Designing a Minibinder Against a Homoserine Dehydrogenase Domain

The target is the NAD binding domain of homoserine dehydrogenase from Halobacteroidaceae.

Target sequence: MSLEKVRIGIIGGGTGGEELLKIFLSMDSIKVNCIADIDVDAPAILLAKEEGVKTTTEIMDVIKAREIDLIIEVTGSKEVLAIIEENKRSEVNVITGNASFLLFNIIQEYKRSQQELLETVTNHLVEVHDNIGENSRDVNKSVMEIEKVTSDLNMLAINASIEAAHAGESGKGFSVVAGAVKDLANKSSNLVQNIEEVNQNIINLNEKITDAVADLRTQNLDLSE

Starting binder sequence, 63 residues: MSILEKLDELLKEFEKAVKAFEKYLDEDSDDGSIGEQILKVLKRAVDLIAHLIPLVSKLFKSR

The predicted pose of the binder on its target:
Amino acid sequence: MSLEKVRIGIIGGGTGGEELLKIFLSMDSIKVNCIADIDVDAPAILLAKEEGVKTTTEIMDVIKAREIDLIIEVTGSKEVLAIIEENKRSEVNVITGNASFLLFNIIQEYKRSQQELLETVTNHLVEVHDNIGENSRDVNKSVMEIEKVTSDLNMLAINASIEAAHAGESGKGFSVVAGAVKDLANKSSNLVQNIEEVNQNIINLNEKITDAVADLRTQNLDLSE
Amino acid sequence: MSILEKLDELLKEFEKAVKAFEKYLDEDSDDGSIGEQILKVLKRAVDLIAHLIPLVSKLFKSR
């Protein structure tokens, strides 16, 4: 759901204006209506044209625009400031001089803080992913070893049953125990197969963590520009 | 019954089988037989199941 956007006009298209424009274009709460610079090749003017933001060479076009709540001045010119102060509508706010510099620095610090958070979360997810992977491989190895043992028990139990039959009455006790061993082997095989299925589901879930890490790294790259 | 409870029960059943088979073989004195082979593999099963329990426990816990 969209909220009302702060509508901004930028006066000054140098590198400061370009950095502000980049930041504001990434923000859902901001609409950059227009940007002014006398130099049609200024960095922010070139970026604005590329991104579909209105450009002008006349600061009065920004100052008098009906669709602007806030003017941000980044030229550093006392003449430009005076023109803004003389000509702006009373309801339009202005950020200039040291206030513009402070705003830019706060935004850059916030961006750096977000990048650090994304990196920290990403590194934690990688650790979790690696630990799950290691545990799942250990479970799978143990499951495979138990299945070999249950196979051996089944074979030995069959052979024990045959030998017990040859011994007649003398082999009846042995036959009962051999049967119980066979039943335990079958119980073990069934339980271990259930564990294998759960383990596979966890491996599949761990792939989603891989996808999340990729997404976070992409977001972090987008922040660094 | 949870998988961990089933594993614990299974471990106890195998431990009982080891004890019963040891008693049987001591009374019979028949070395190198199929019975001795079964006992050896039963003891291996106990070790493997006991090892598996903590691994499965980790699988169900996040930390």

Everything below is an in silico prediction: the structures were computed, the rankings come from a model's interface score, and no binding was measured.

The first variant carried arginine in place of Gln37. This residue sits in the binder's second helix, where Gln37 packed against the target's Leu156. The variant ranked worse than the parent sequence, which therefore stayed as it was. Arg37 still lay against Leu156, but at the far end of the same helix Leu59 lost its contact with the target's Asn199, and Phe60 lost its contact with Val198. The local contact gives no reason for the drop; the losses elsewhere may be part of it.

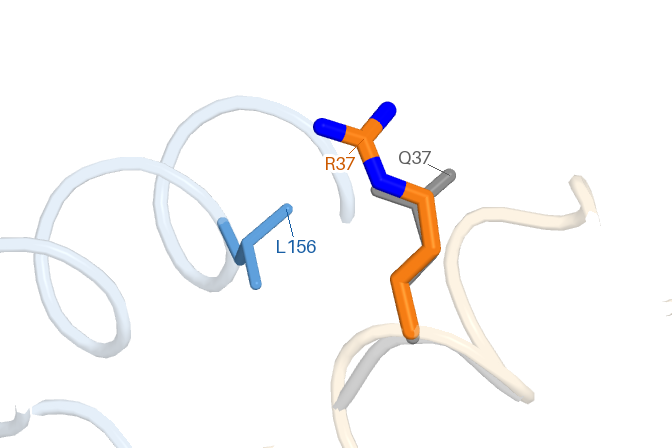
Arginine (orange) in place of Gln37 (gray), with the target's Leu156 in blue. These views use one predicted model apiece and draw its polar contacts as dashes; the discussion ignores those that don't recur across predictions.

The next mutation put leucine in place of Arg44, a second-helix residue whose side chain lay along the target's Val149. The calculation strongly disfavored it, and the parent sequence was kept. The model no longer settled on a reliable arrangement of the two chains, so no new contacts can be read. Leucine might have been expected to suit valine, so the old contact does not explain the result; the loss of arginine's positive charge is one possible cause.

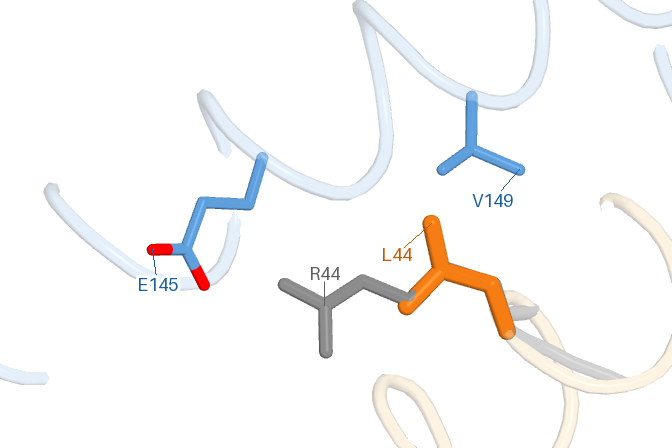
Leucine in place of Arg44, with the target's Glu145 and Val149.

Leu42, also in the second helix, packed against Leu153 and Val181 of the target. The variant had isoleucine in place of Leu42, a change of shape with no change in size or polarity. It was inferior by the score, and the parent sequence carried on. Ile42 touched the same two target residues, so the list of contacts does not account for the difference. Perhaps the branching of the side chain fits less well here.

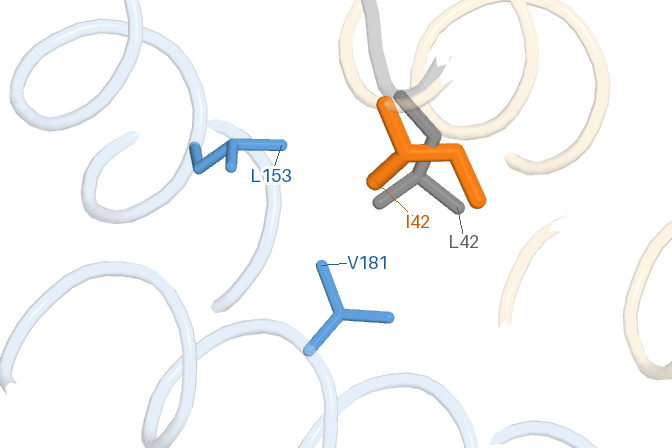
Isoleucine in place of Leu42, with the target's Leu153 and Val181.

Further along that helix, Leu48 touched Glu145, Ile146 and Val149. The mutation was arginine in place of Leu48, which set a positive charge near the target's glutamate. This variant was predicted to bind more weakly than the parent sequence, which was retained. Arg48 did form a salt bridge with Glu145 and kept its contact with Ile146, and Leu59 gained one with Asn135, but the contact with Val149 was gone. The new charge pair apparently did not repay the lost hydrophobic packing.

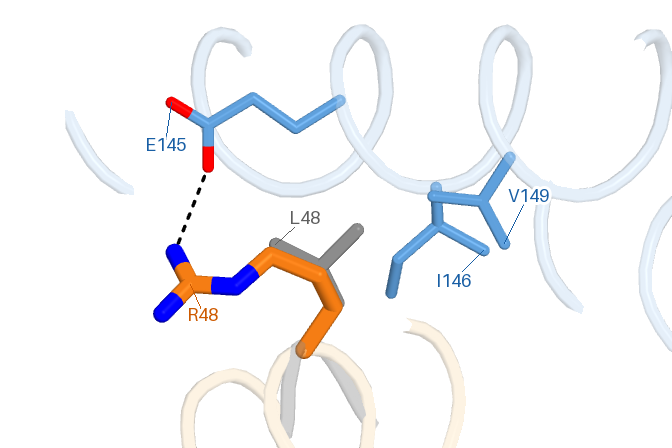
Arginine in place of Leu48, with the target's Glu145, Ile146 and Val149.

Position 37 was then tried again, this time with asparagine in place of Gln37, the residue resting on Leu156. Asparagine has the same amide group on a side chain one carbon shorter. The variant ranked far worse, leaving the parent sequence in place. No trustworthy pose came out of the modelling. The shorter side chain may simply reach Leu156 less well, which would fit with the longer arginine having kept that contact.

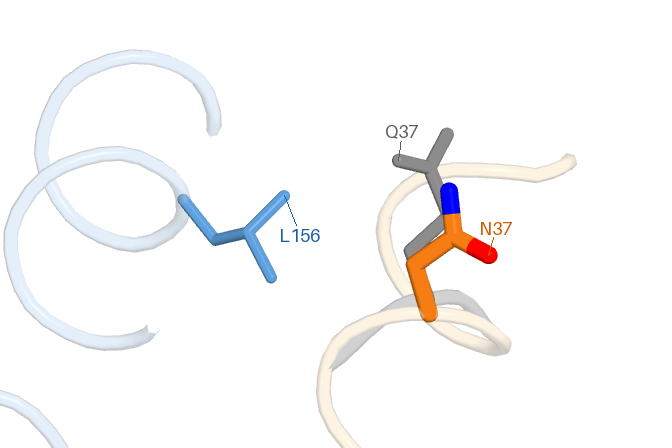
Asparagine in place of Gln37, with the target's Leu156.

Val41 lies in the middle of the second helix and packed against Val149, Leu153 and Leu156. The mutation was proline in place of Val41. It was heavily disfavored by the calculation, and the parent sequence did not change. The predicted complex lost its definition. Proline is a poor fit inside a helix, so the likeliest trouble is with the binder's own backbone rather than with the surface it faces.

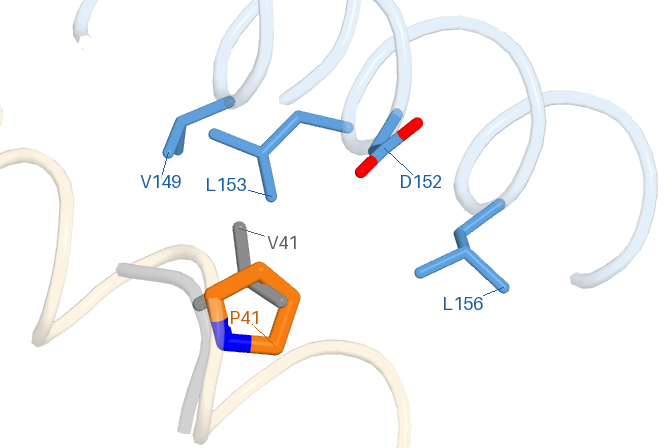
Proline in place of Val41, with the target's Val149, Asp152, Leu153 and Leu156.

In the first helix, Tyr24 packed against the target's Phe174. The variant had phenylalanine in place of Tyr24, which keeps the aromatic ring and removes only the hydroxyl. By the score it was inferior by a wide margin, so Tyr24 stayed. The model could not place the variant with confidence. Since the ring was retained, the missing hydroxyl is the natural suspect, although the only contact seen in the parent was packing.

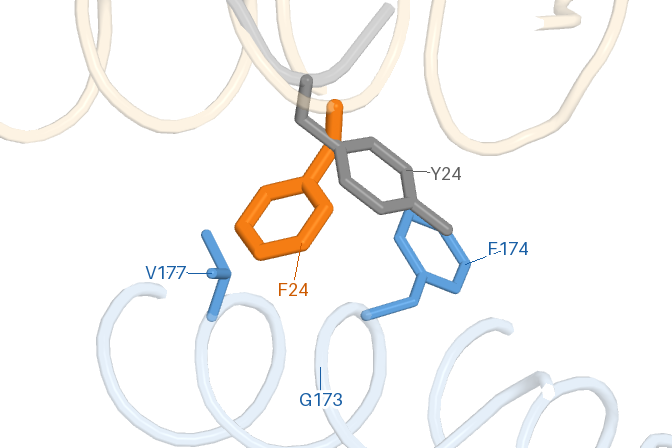
Phenylalanine in place of Tyr24, with the target's Gly173, Phe174 and Val177.

Ala45, in the second helix, came only lightly up against Val149. The next mutation was tyrosine in place of Ala45, a far larger side chain that is aromatic and carries a hydroxyl. The variant ranked far worse than the parent sequence, which was kept. Its pose was too uncertain to interpret. There may be too little room here for such a bulky group.

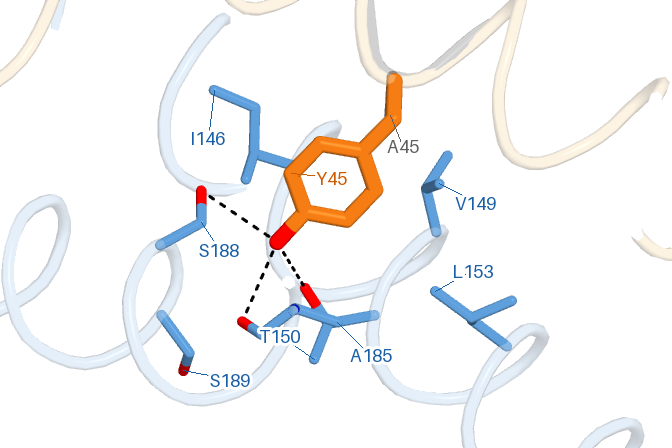
Tyrosine in place of Ala45, with the target's Ile146, Val149, Thr150, Leu153, Ala185, Ser188 and Ser189.

Near the end of the second helix, Phe60 packed against Val198. The mutation was glutamine in place of Phe60, a polar side chain for an aromatic one. A much weaker interaction was predicted, and the parent sequence stood. Again the modelled complex was not dependable. Glutamine offers a hydrophobic valine less than phenylalanine does, which may be the reason.

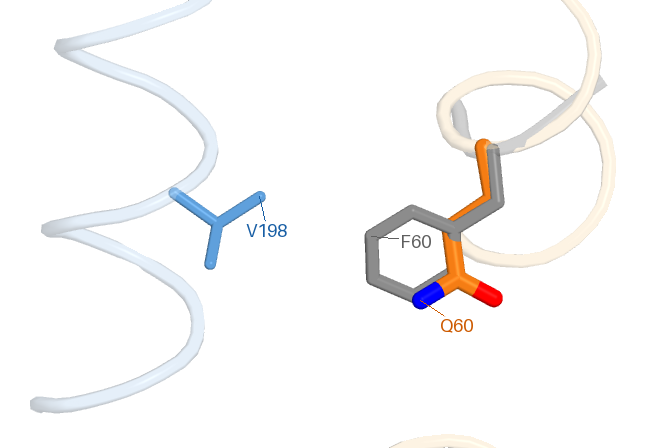
Glutamine in place of Phe60, with the target's Val198.

Leu10, in the first helix, packed against the target's Ser188. The variant placed aspartate in place of Leu10, exchanging a hydrophobic side chain for a negatively charged one. It was superior by the score, and it became the new parent sequence. Asp10 formed a hydrogen bond with Ser188 and also packed against Ser188 and Leu191, while Leu59 exchanged its contact with Asn199 for one with Asn135. A polar partner for the serine is the probable gain.

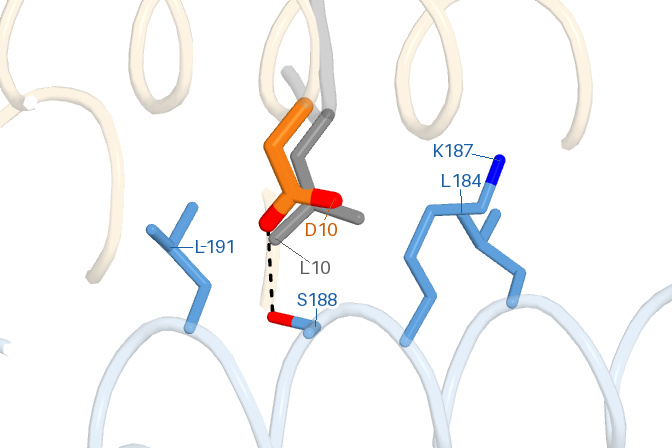
Aspartate in place of Leu10, with the target's Leu184, Lys187, Ser188 and Leu191.

With Asp10 in place, position 45 was revisited: leucine in place of Ala45, which still only grazed Val149. The calculation disfavored this strongly, and the parent sequence with Asp10 and Ala45 was retained. Leu45 packed against Ile146 and Val149, and Asp10 picked up a salt bridge with Lys187. Yet Asp10 no longer packed on Ser188, Phe14 lost Leu153, and Ile34 lost Phe174. As with tyrosine, the larger side chain seems to cost more than it brings, perhaps by crowding its neighbors.

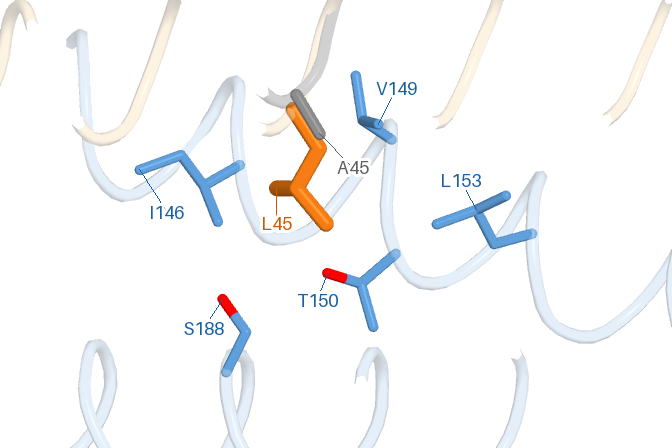
Leucine in place of Ala45, with the target's Ile146, Val149, Thr150, Leu153 and Ser188.

Ile34, at the start of the second helix, packed against Asn159, Ala160 and Phe174. The mutation was arginine in place of Ile34. It ranked about level with the parent sequence, which was not replaced. Arg34 kept Ala160 and formed a salt bridge with Glu163, but gave up Asn159 and Phe174. The charge pair and the lost packing may roughly cancel.

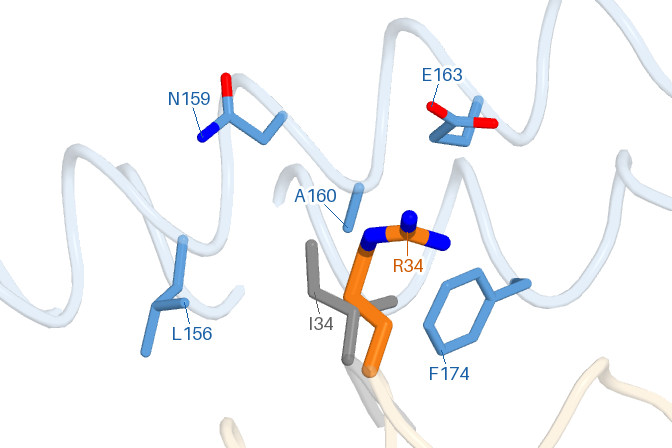
Arginine in place of Ile34, with the target's Leu156, Asn159, Ala160, Glu163 and Phe174.

Position 42 came up once more, with tyrosine in place of Leu42, the residue set against Leu153 and Val181. This variant was far inferior by the score, and Leu42 remained. No firm pose was obtained. Tyrosine is larger and more polar than leucine, and this spot had already fared worse with the subtler change to isoleucine, so the fit around Leu42 may be a close one.

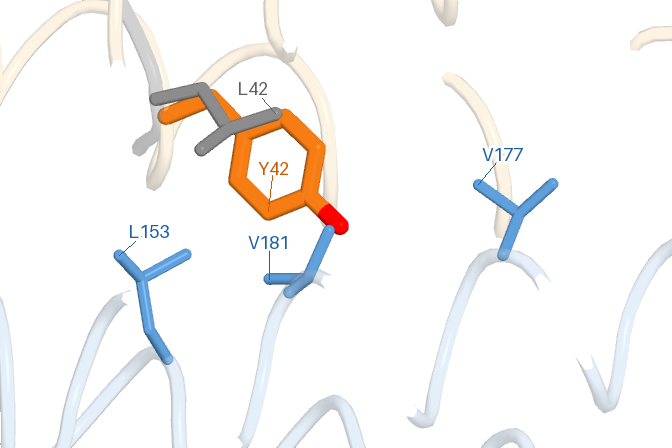
Tyrosine in place of Leu42, laid onto the parent's pose, with the target's Leu153, Val177 and Val181.

Phe14, in the first helix, packed against Leu153, Leu184 and Ser188. The variant had serine in place of Phe14, small and polar where the parent had a broad aromatic ring. It was predicted to bind much more weakly, and the parent sequence continued unchanged. Ser14 made only slight contact with Leu184 and Ser188 and none with Leu153, and the neighboring Glu13 lost its packing on Leu184. The lost hydrophobic bulk is a sufficient explanation.

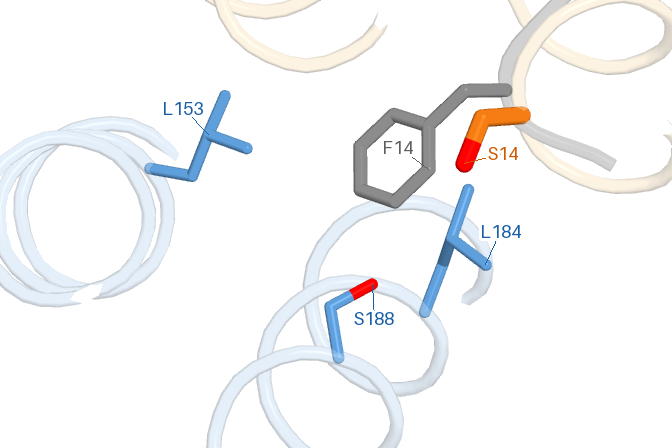
Serine in place of Phe14, with the target's Leu153, Leu184 and Ser188.

The next variant returned to Val41, which packed against Val149, Leu153 and Leu156, and put threonine in its place. Threonine is close to valine in size and shape but carries a hydroxyl. The calculation favored it, and the parent sequence now held both Asp10 and Thr41. Thr41 packed only against Leu153, fewer contacts than before, so the contacts do not explain the gain. Unlike proline, threonine at least leaves the helix able to form.

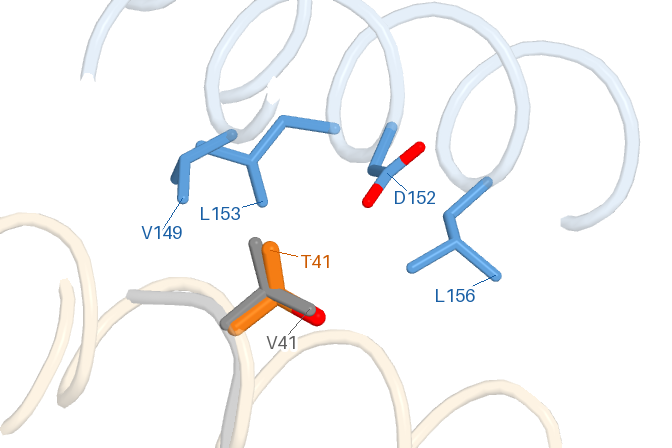
Threonine in place of Val41, with the target's Val149, Asp152, Leu153 and Leu156.

Leu52, in the second helix, packed against Ile146. The mutation was alanine in place of Leu52, which trims the side chain to a single carbon. The variant ranked far worse, and the parent sequence held. The model gave no dependable arrangement. Alanine is probably too small to cover the isoleucine.

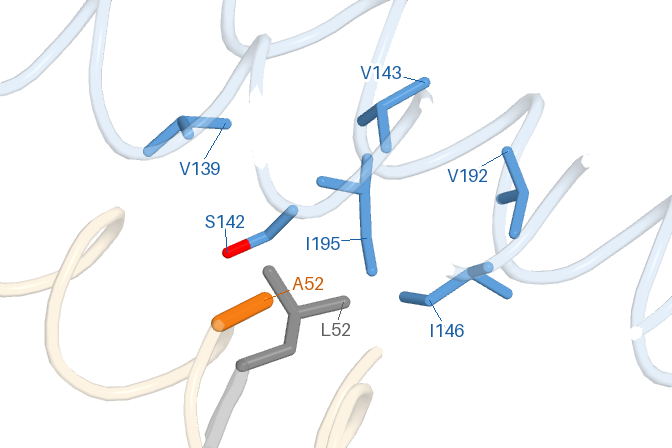
Alanine in place of Leu52, with the target's Val139, Ser142, Val143, Ile146, Val192 and Ile195.

Ala17, in the first helix, lay just within reach of Leu184. The variant carried aspartate in place of Ala17. It was strongly disfavored, so Ala17 was kept. Its pose could not be trusted either. A negative charge beside a leucine is a plausible cause, in contrast to Asp10, which had a serine to bond with.

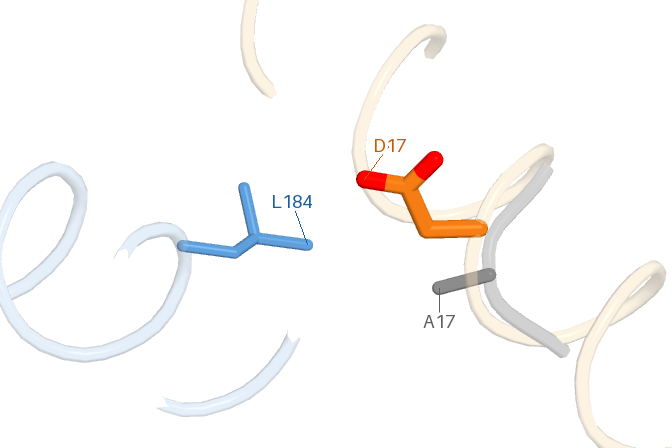
Aspartate in place of Ala17, laid onto the parent's pose, with the target's Leu184.

Finally, arginine in place of Gln37 was tried again, now in the parent sequence bearing Asp10 and Thr41, where Gln37 still packed against Leu156. This time the score hardly moved, and Gln37 was retained. Arg37 kept the contact with Leu156. The same mutation had ranked worse in the starting sequence, so its effect depends on the background, though nothing here shows which of the two changes matters.

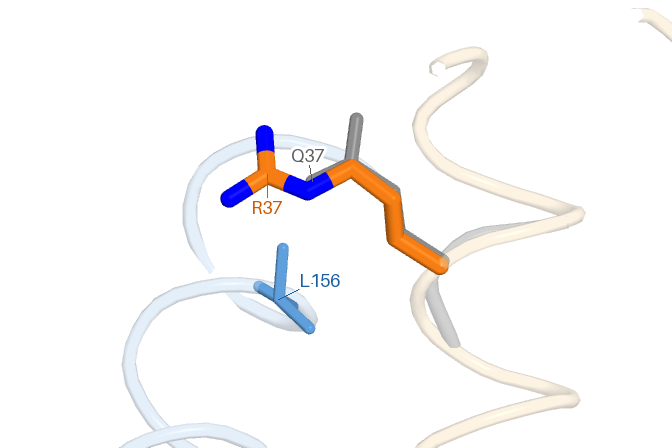
Arginine in place of Gln37 in the later parent, with the target's Leu156.

The best design overall is therefore the starting sequence with aspartate in place of Leu10 and threonine in place of Val41, ranked far above the start.

Final binder sequence: MSILEKLDEDLKEFEKAVKAFEKYLDEDSDDGSIGEQILKTLKRAVDLIAHLIPLVSKLFKSR

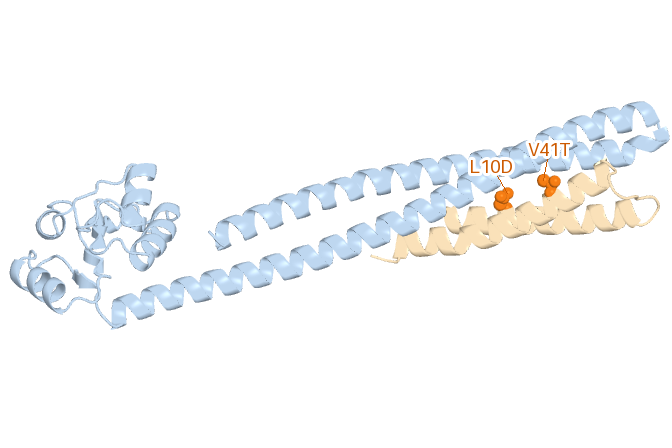
The whole final complex, with the target in pale blue, the binder in pale orange and the side chains that differ from the start as orange spheres.

What the predictions favor against this target is a mostly hydrophobic two-helix face with a few well-placed polar groups. In the first helix, position 14 needs a large aromatic side chain over Leu153 and Leu184, and position 10 suits aspartate, which can bond with Ser188. Position 24 favors tyrosine over phenylalanine; in the final model its side chain hydrogen-bonds to the backbone of Phe174. Glu13, never varied, pairs with Lys187.

In the second helix, leucine is preferred at 42, 48 and 52, facing Leu153, Val181, Ile146 and Val149. Threonine is preferred at 41, for reasons the contacts leave open, and arginine at 44. Position 37 needs enough length to reach Leu156: glutamine serves, arginine does so only in the later background, and asparagine falls short. Position 34 accepts isoleucine or arginine. Phenylalanine is favored at 60, though its contact with Val198 is absent from the final model, so its role is less certain.

The things to avoid are bulk at Ala45, a negative charge at Ala17, proline within the helix at 41, and small or polar replacements for the large hydrophobic residues at 14, 52 and 60. A new salt bridge is no guarantee of a gain: at 48 it came with a worse ranking, and at 34 it only broke even.